# Antibody Fv variants against an actinomycete acyl carrier protein

Target, an acyl carrier protein from Actinomycetes: MQAIAERVSVLLSDQFKVKPETIASEVTLGKLSFDSLVLIELGLVLDKEFGVEIADGELTEQHTLDDLVQLLSAKGAAV

Starting antibody Fv: VH: QVQLVQSGAEVKKPGASVKVSCKAFGYTYTEYFSHWVRQAPGQGLEWVGWISFRYGSTFYAQKFQGRVTMTRDTSISTAYMELSRLRSDDTAVYYCARESGSYGSSALQYWGQGTMVTVSS VL: DIQMTQSPSSVSASVGDRVTIACQASQSIFNYLNWYQQRPGKAPQLLIYKASTLQSGVPSRFSGSGSGTDFTLTINSLQPEDFATYYCQQDLYPEFTFGGGTKLEIK

Predicted complex (target, then binder):
């Protein structure tokens, strides 16, 4: 969980220009300006990074970063 | 020094498309983001979007969603912006710009000379 | 979207004057604010990033201050080359919106 969260934070900063001050466990993807198209791209990047499958539409603007980490963990993301 | 050189001015009719190029010199490709900013005559700066030069991922301002496509060719250090279904209010100078890579910043250190796109009947 | 409001839209000043330009964000952007100078017919040039850090090669008469929602660009002892249009920009969240600009003219 902690290791997944750190990897997600680095990925968001590196590929999506998310600023460190906005990365908190309770922040929603919508607040980070992830619209439906960007969420599809995020899902593809997470698939590649963690070796999991994320369906189109599975990520929503209402997901928090904590929700995302829990989702990845439930899908068996490697640490 | 880094230099961004853009393709030449374009005159287009409404409904057409335009593709502007931006080539970097004095710098190999990087992990930086390439941005596009436009400026209509006598108006301010308007952010159009960015493309990650390394990853190819994009983000477009809502105003341009569905009409803009950004691509890049890392082998020749060139970014492209294509704008379709042109309208007269798309008449502007289109700038490419790149970030310096300073940590925690997306500030635009490097700018191209601008490409004037004129859309008229 | 984060809206950026600049004031004033124009100002007339003389060489040697001190000028202050304001920029206000519609929500907190911490210190994720950049300032650009654009001379007529030229591309913009970065002056200041992260609210107060001078870009390399920018004269020390330029300074930036502020955090949160209210930011200021100050130019001490104006020089002839400083007559230009100035833009603020937030870079916290995409879209990376610009302020409307402030035109600095010779009185």
């Amino acid at each position: 969980m902690q290791a997944i969260a750190e990897r997600v934070s680095v990925l968001l900063s590196d590929q999506f220009k998310v600023k460190p001050e906005t990365i908190a466990s309770e922040v929603t993807l919508g607040k980070l300006s992830f619209d439906s198209l960007v969420l599809i791209e995020l899902g593809l990047v997470l698939d590649k990074e963690f070796g999991v499958e994320i369906a189109d539409g599975e990520l929503t603007e209402q997901h928090t970063l904590d929700d995302l980490v829990q989702l990845l963990s439930a899908k068996g993301a490697a640490v | 020094q880094v230099q961004l050189v853009q393709s030449g001015a374009e005159v287009k009719k409404p409904g057409a498309s335009v593709k502007v190029s931006c080539k970097a010199f004095g710098y190999t490709y990087t992990e930086y983001f390439s941005h596009w900013v436009r400026q209509a005559p006598g108006q301010g700066l308007e952010w159009v979007g960015w493309i990650s030069f390394r990853y190819g991922s994009t983000f477009y301002a809502q105003k341009f969603q569905g009409r803009v496509t950004m691509t890049r060719d890392t082998s020749i250090s060139t970014a492209y912006m294509e704008l379709s279904r042109l309208r007269s209010d798309d008449t502007a100078v289109y700038y490419c710009a790149r970030e310096s890579g300073s940590y925690g910043s997306s500030a635009l250190q490097y700018w191209g000379q601008g490409t004037m796109v004129t859309v008229s009947s | 979207d984060i809206q950026m409001t600049q004031s004033p839209s124009s100002v007339s000043a003389s060489v040697g004057d001190r000028v202050t330009i304001a920029c206000q964000a519609s929500q907190s952007i911490f210190n994720y604010l950049n300032w650009y100078q654009q001379r007529p017919g030229k591309a913009p040039q970065l002056l200041i990033y992260k609210a107060s850090t001078l870009q390399s090669g920018v004269p020390s008469r330029f300074s930036g201050s502020g955090s949160g929602t209210d930011f200021t660009l100050t130019i001490n002892s104006l020089q002839p080359e400083d007559f230009a249009t100035y833009y603020c920009q937030q870079d916290l969240y995409p879209e990376f919106t610009f302020g409307g600009g402030t035109k600095l003219e010779i009185k």

The site on the target comprises helical residues S13–F16, P20–T22, K31, L32, L37, V38, E41 and V45, and loop residues K17, K19, S33 and D35. Numbering is sequential along each chain, not by an antibody scheme. All structures and binding outcomes here are computed rather than measured.

Each mutant is built on and compared with the reference, meaning the best design so far. The first reference is the starting Fv, which has no reliably modelled position on the target.

## 1. Light-chain D91G

D91G removes an acidic side chain from CDR-L3, whose contacts in the reference are unknown. The mutation is predicted to diminish binding and is not kept. The mutant also lacks a reliable pose, so no contact explains the loss.

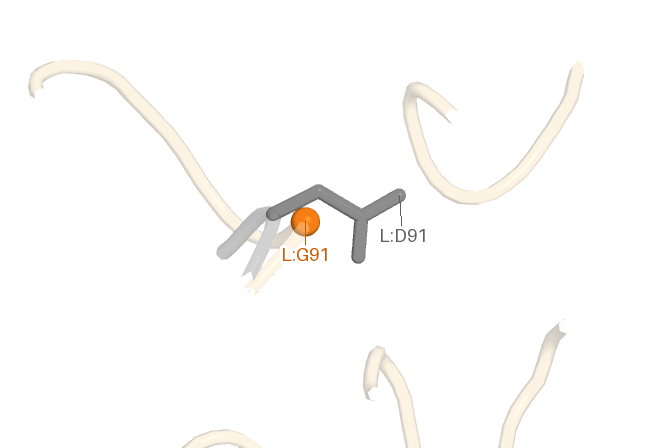
Light-chain D91G, with the old binder overlaid on the new pose and no target residue near enough to draw; close-ups show old side chains in gray, new ones in orange and target residues in blue. Throughout, dashed lines are the polar contacts of just the one model drawn; the discussion ignores those that don't recur across predictions.

## 2. Light-chain D91Y

D91Y replaces the same aspartate with a large aromatic residue. It is predicted to impair binding, and D91 stays. The pose remains uncertain, but since both a smaller and a larger residue do worse, the carboxylate itself may be useful.

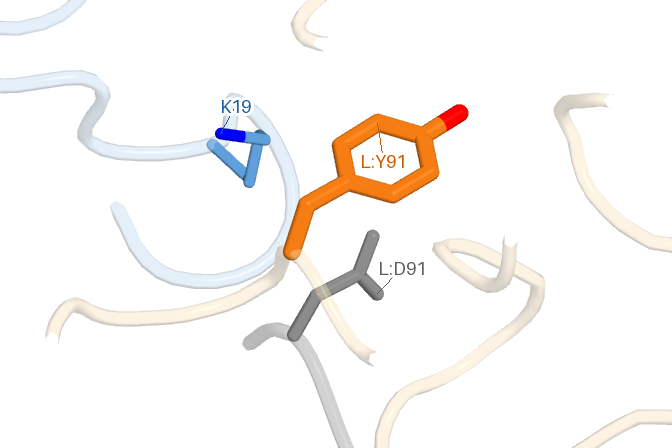
Light-chain D91Y with target K19.

## 3. Heavy-chain S106G

S106G removes the side chain of a CDR-H3 serine that has no assignable contacts. This change is predicted to diminish binding, leaving the reference in place. The mutant cannot be placed reliably either, so added loop flexibility is only a possible cause.

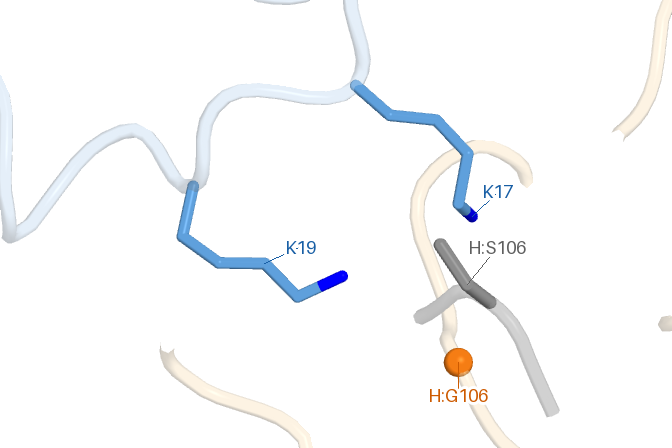
Heavy-chain S106G with target K17 and K19.

## 4. Heavy-chain E99N and light-chain Y93R

E99N removes a negative charge from CDR-H3, while Y93R trades a CDR-L3 ring for a positive charge. Neither original residue has known partners at this stage. The pair is predicted to impair binding and is dropped. No dependable pose emerges. A more positive binder may suit this lysine-bearing site poorly, but the two effects cannot be separated.

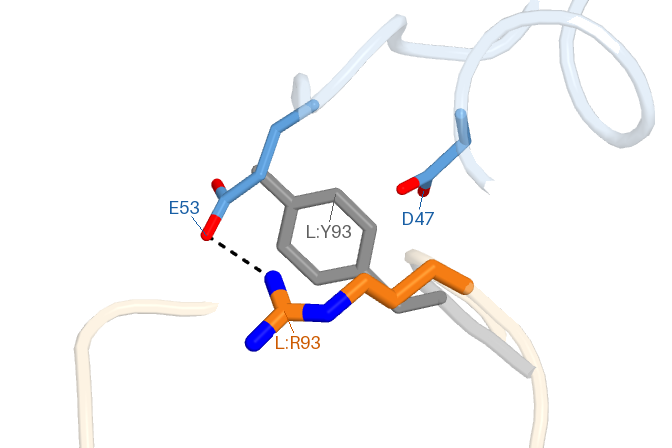
Light-chain Y93R with target D47 and E53, the old binder overlaid on the new pose.

## 5. Heavy-chain S106Y

S106Y puts a bulky ring in place of the CDR-H3 serine, whose contacts are still undefined. The substitution is predicted to diminish binding, so serine is retained. The complex is again unresolved. Together with the glycine result, this suggests a preference for a small polar side chain.

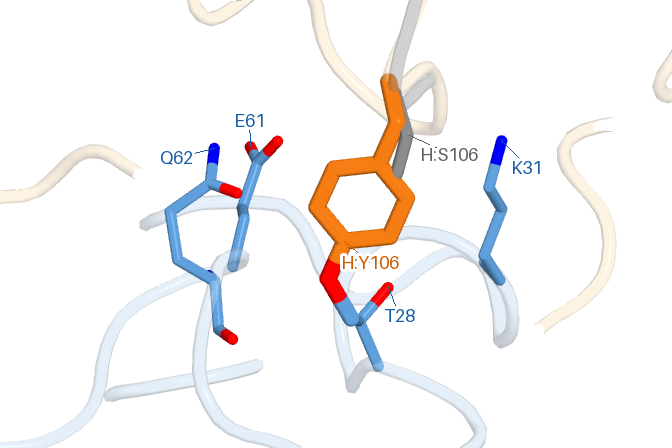
Heavy-chain S106Y with target T28, K31, E61 and Q62, the old binder overlaid on the new pose.

## 6. Light-chain F30I and L33V

F30I and L33V shrink two hydrophobic CDR-L1 residues, neither with established contacts. Together they are predicted to boost binding greatly, and the mutant becomes the reference.

The Fv now adopts a defined pose, in which light-chain I30 grazes target E21 and light-chain V33 makes no persistent target contact. So little direct contact does not explain the gain. The smaller side chains may let the loop settle into a better shape, though neither mutation can be credited alone.

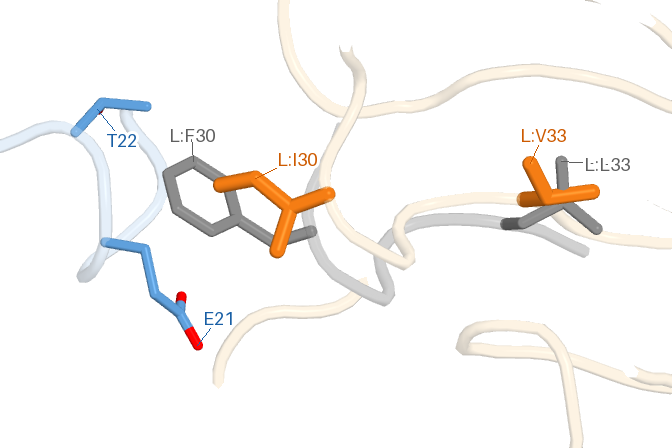
Light-chain F30I and L33V with target E21 and T22.

## 7. Heavy-chain S105W

S105W enlarges a CDR-H3 serine that only brushes target K17 and K19. It is predicted to impair binding and is discarded. W105 makes a backbone hydrogen bond to target K17, but heavy-chain Y103 loses its packing against target P20, and light-chain Y93 and P94 lose theirs against target K31 and S33. The indole probably shifts the Fv enough to loosen both chains.

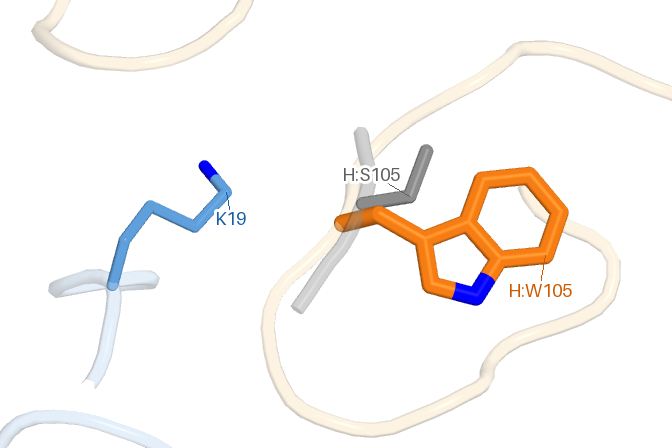
Heavy-chain S105W with target K19.

## 8. Heavy-chain W50I

W50I replaces a CDR-H2 tryptophan that rests against target F16 and K17. The mutation is predicted to diminish binding sharply, and W50 stays. The mutant no longer has a reliable pose. Isoleucine presumably cannot supply the broad, flat surface that an indole offers to a phenyl ring and a lysine's aliphatic stem.

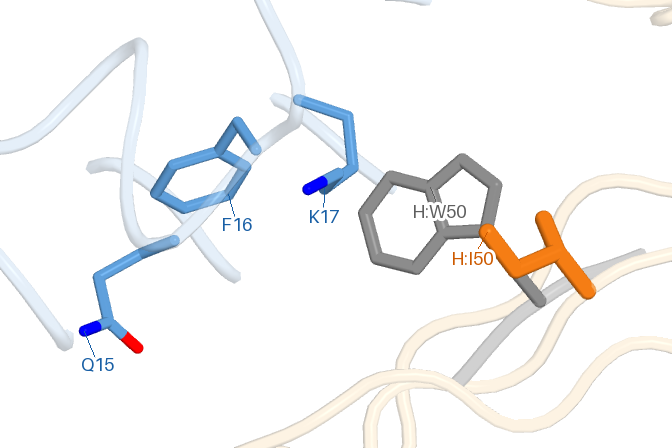
Heavy-chain W50I with target Q15, F16 and K17.

## 9. Heavy-chain G104S

G104S adds a small side chain to a CDR-H3 glycine in marginal contact with target K19 and P20. This is predicted to improve binding, making the mutant the new reference.

S104 touches the same residues just as lightly. Elsewhere, heavy-chain S102 gains a backbone hydrogen bond to target K17, while heavy-chain W50 stops packing against that lysine. The benefit may be indirect, with serine restraining the loop in a useful conformation.

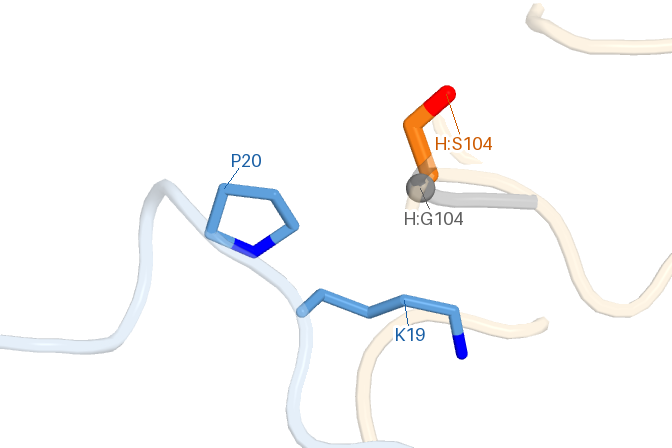
Heavy-chain G104S with target K19 and P20.

## 10. Heavy-chain F33W and light-chain Y32F

F33W enlarges a CDR-H1 ring lying against target Q15, F16 and K17. Y32F removes the hydroxyl of a CDR-L1 tyrosine that packs against target K19 and E21 and hydrogen-bonds to E21. The combination is predicted to impair binding, and neither mutation is kept.

Both new rings preserve the packing, but the bond to E21 disappears. Heavy-chain T58, Q65 and S105 also lose hydrogen bonds to target E41, D35 and K17, respectively, although heavy-chain W50 regains K17. The lost polar contacts are a plausible cause, with each mutation's share unknown.

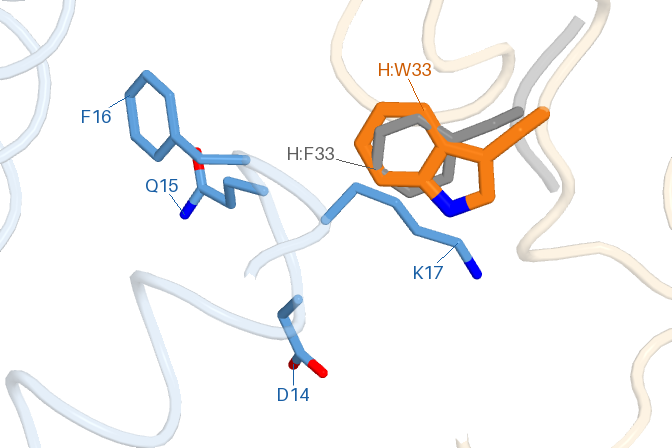
Heavy-chain F33W with target D14, Q15, F16 and K17.

## 11. Heavy-chain S57I

S57I replaces a CDR-H2 serine that hydrogen-bonds to the backbone of target Q15. Isoleucine is predicted to boost binding and is carried into the reference.

I57 packs against target Q15 and F16. Heavy-chain Y55 gains a hydrogen bond to target D14, while heavy-chain E99 loses packing with target K17. Covering the nonpolar surface around F16 appears to be worth more than the serine's hydrogen bond.

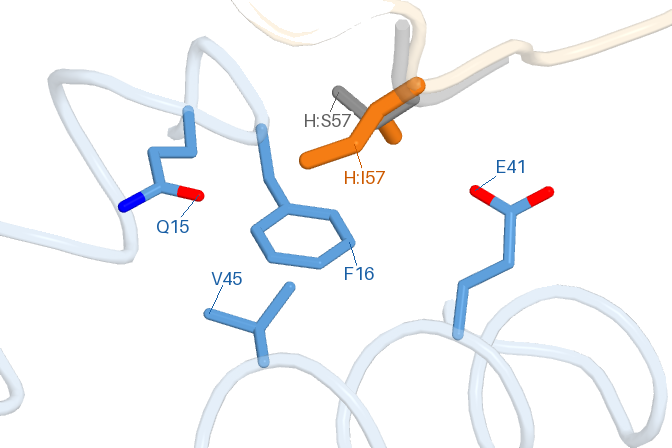
Heavy-chain S57I with target Q15, F16, E41 and V45.

## 12. Heavy-chain F33M and S102N

F33M and S102N alter two partners of target K17, which F33 now contacts by packing and S102 through a backbone hydrogen bond. The double mutation is predicted to diminish binding, so the reference stands.

M33 still packs against K17, but N102 hardly reaches it, and heavy-chain S104 loses its packing with target P20. Asparagine may disturb the CDR-H3 backbone, although methionine could also contribute.

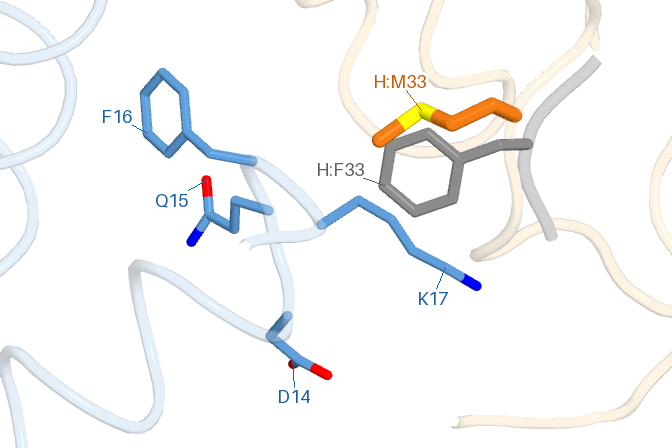
Heavy-chain F33M with target D14, Q15, F16 and K17.

## 13. Light-chain Y93Q and P94K

Y93Q and P94K change adjacent CDR-L3 residues. Y93 lies against target T22, K31 and L32, while P94 packs against target S33 and forms a backbone hydrogen bond to it. These mutations are predicted to impair binding severely and are dropped.

The mutant cannot be positioned with confidence. Losing the aromatic surface, losing proline's rigidity or adding a positive charge near target K31 could each be responsible.

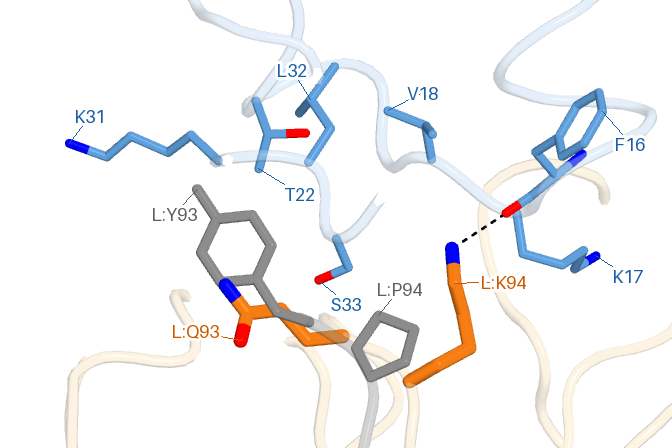
Light-chain Y93Q and P94K with target residues including T22, K31, L32 and S33.

## 14. Heavy-chain E31K and S104R

E31K reverses the charge of a CDR-H1 residue with no stable target contact, and S104R replaces the serine now resting against target P20. The pair is predicted to diminish binding substantially, and the reference is unchanged.

Heavy-chain K31 forms a salt bridge with target D14 and R104 still packs against P20, so the contacts do not explain the outcome. Added positive charge near target K17 and K19 is one possible cost.

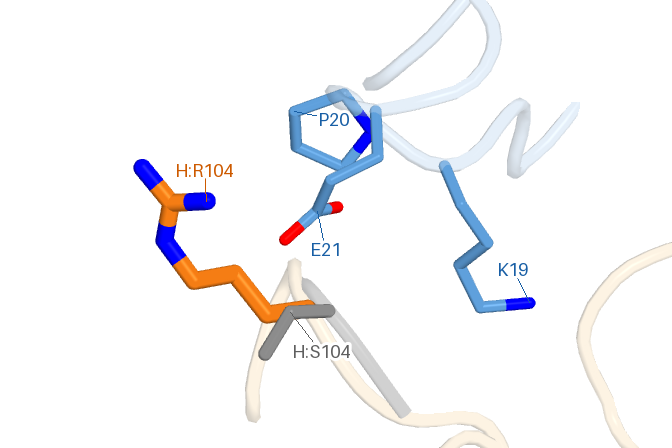
Heavy-chain S104R with target K19, P20 and E21.

## 15. Heavy-chain F33T

F33T substitutes a small polar residue for the ring that packs against target K17. It is predicted to impair binding strongly, and F33 is retained.

T33 both packs against and hydrogen-bonds to K17, and heavy-chain W50, R54 and Y55 gain packing with target K17, Q15 and V45, respectively. However, heavy-chain Y55 and S102 lose hydrogen bonds to target D14 and K17, and heavy-chain Y103 loses packing with target P20. The phenyl ring may organize the surrounding loops in a way the new contacts cannot replace.

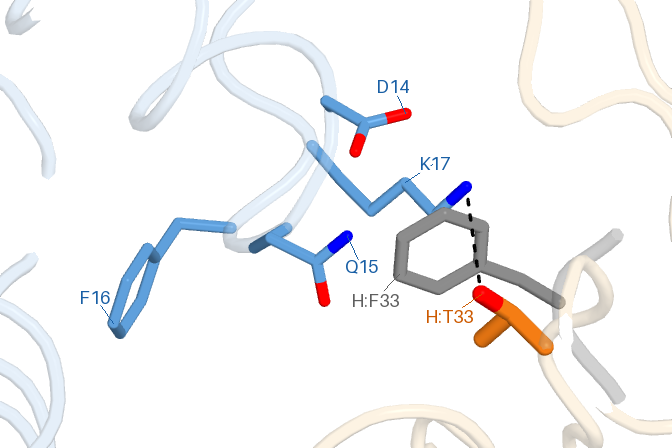
Heavy-chain F33T with target D14, Q15, F16 and K17.

## 16. Heavy-chain Y55N

Y55N shortens a CDR-H2 residue that packs against target D14 and Q15 and hydrogen-bonds to D14. The change is predicted to diminish binding and is not adopted.

N55 hydrogen-bonds to Q15 instead, and heavy-chain R54 gains packing with Q15 as heavy-chain I57 loses it. Asparagine seems too small to reproduce tyrosine's combination of reach and surface.

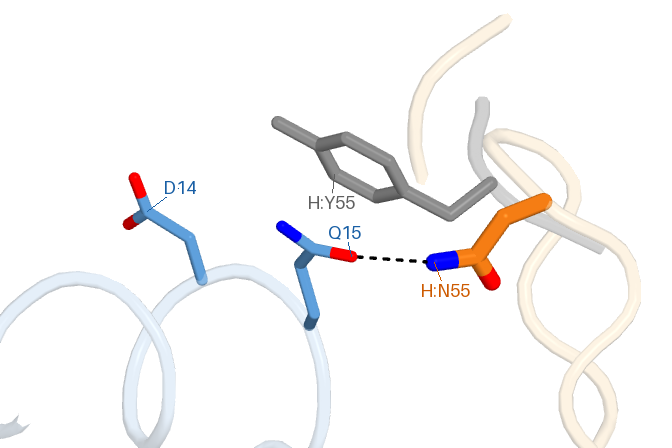
Heavy-chain Y55N with target D14 and Q15.

## Best design and target preferences

The best design is mutant 11, which carries light-chain F30I and L33V with heavy-chain G104S and S57I. Together these are predicted to improve binding greatly over the starting Fv, and the interface is modelled with confidence.

Its sequence: VH: QVQLVQSGAEVKKPGASVKVSCKAFGYTYTEYFSHWVRQAPGQGLEWVGWISFRYGITFYAQKFQGRVTMTRDTSISTAYMELSRLRSDDTAVYYCARESGSYSSSALQYWGQGTMVTVSS VL: DIQMTQSPSSVSASVGDRVTIACQASQSIINYVNWYQQRPGKAPQLLIYKASTLQSGVPSRFSGSGSGTDFTLTINSLQPEDFATYYCQQDLYPEFTFGGGTKLEIK

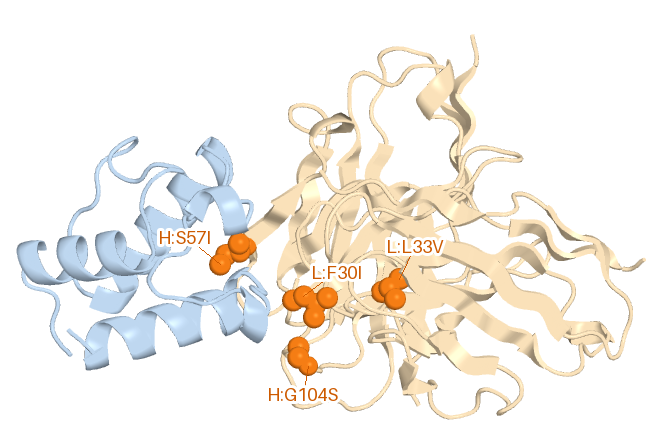
The final complex, with the target in pale blue, the binder in pale orange and side chains that differ from the start as orange spheres.

Around target D14–K17, the predictions favor aromatic and hydrophobic heavy-chain residues: F33 against K17, W50 against F16, Y55 against D14 and Q15, and I57 against Q15 and F16. Heavy-chain T58, F59 and Q65 extend the interface to target E41, S33, V38 and D35, though they are untested by mutation.

At target K17, K19 and P20, they favor a CDR-H3 with an acidic residue and small polar ones. Heavy-chain E99 forms a salt bridge with K17, S102 and S105 make backbone hydrogen bonds to it, S106 bonds to K19, and S104 joins Y103 against P20.

In the light chain, they favor the smaller aliphatic pair I30 and V33, the Y32 hydroxyl at target E21, and an intact D91–P94 segment along target K19, T22 and K31–S33.

They disfavor shrinking the aromatics at heavy-chain 33, 50 and 55, putting bulky residues at heavy-chain 105 or 106 and, on the evidence of double mutants only, adding positive charge. A new hydrogen bond or salt bridge does not by itself ensure better predicted binding.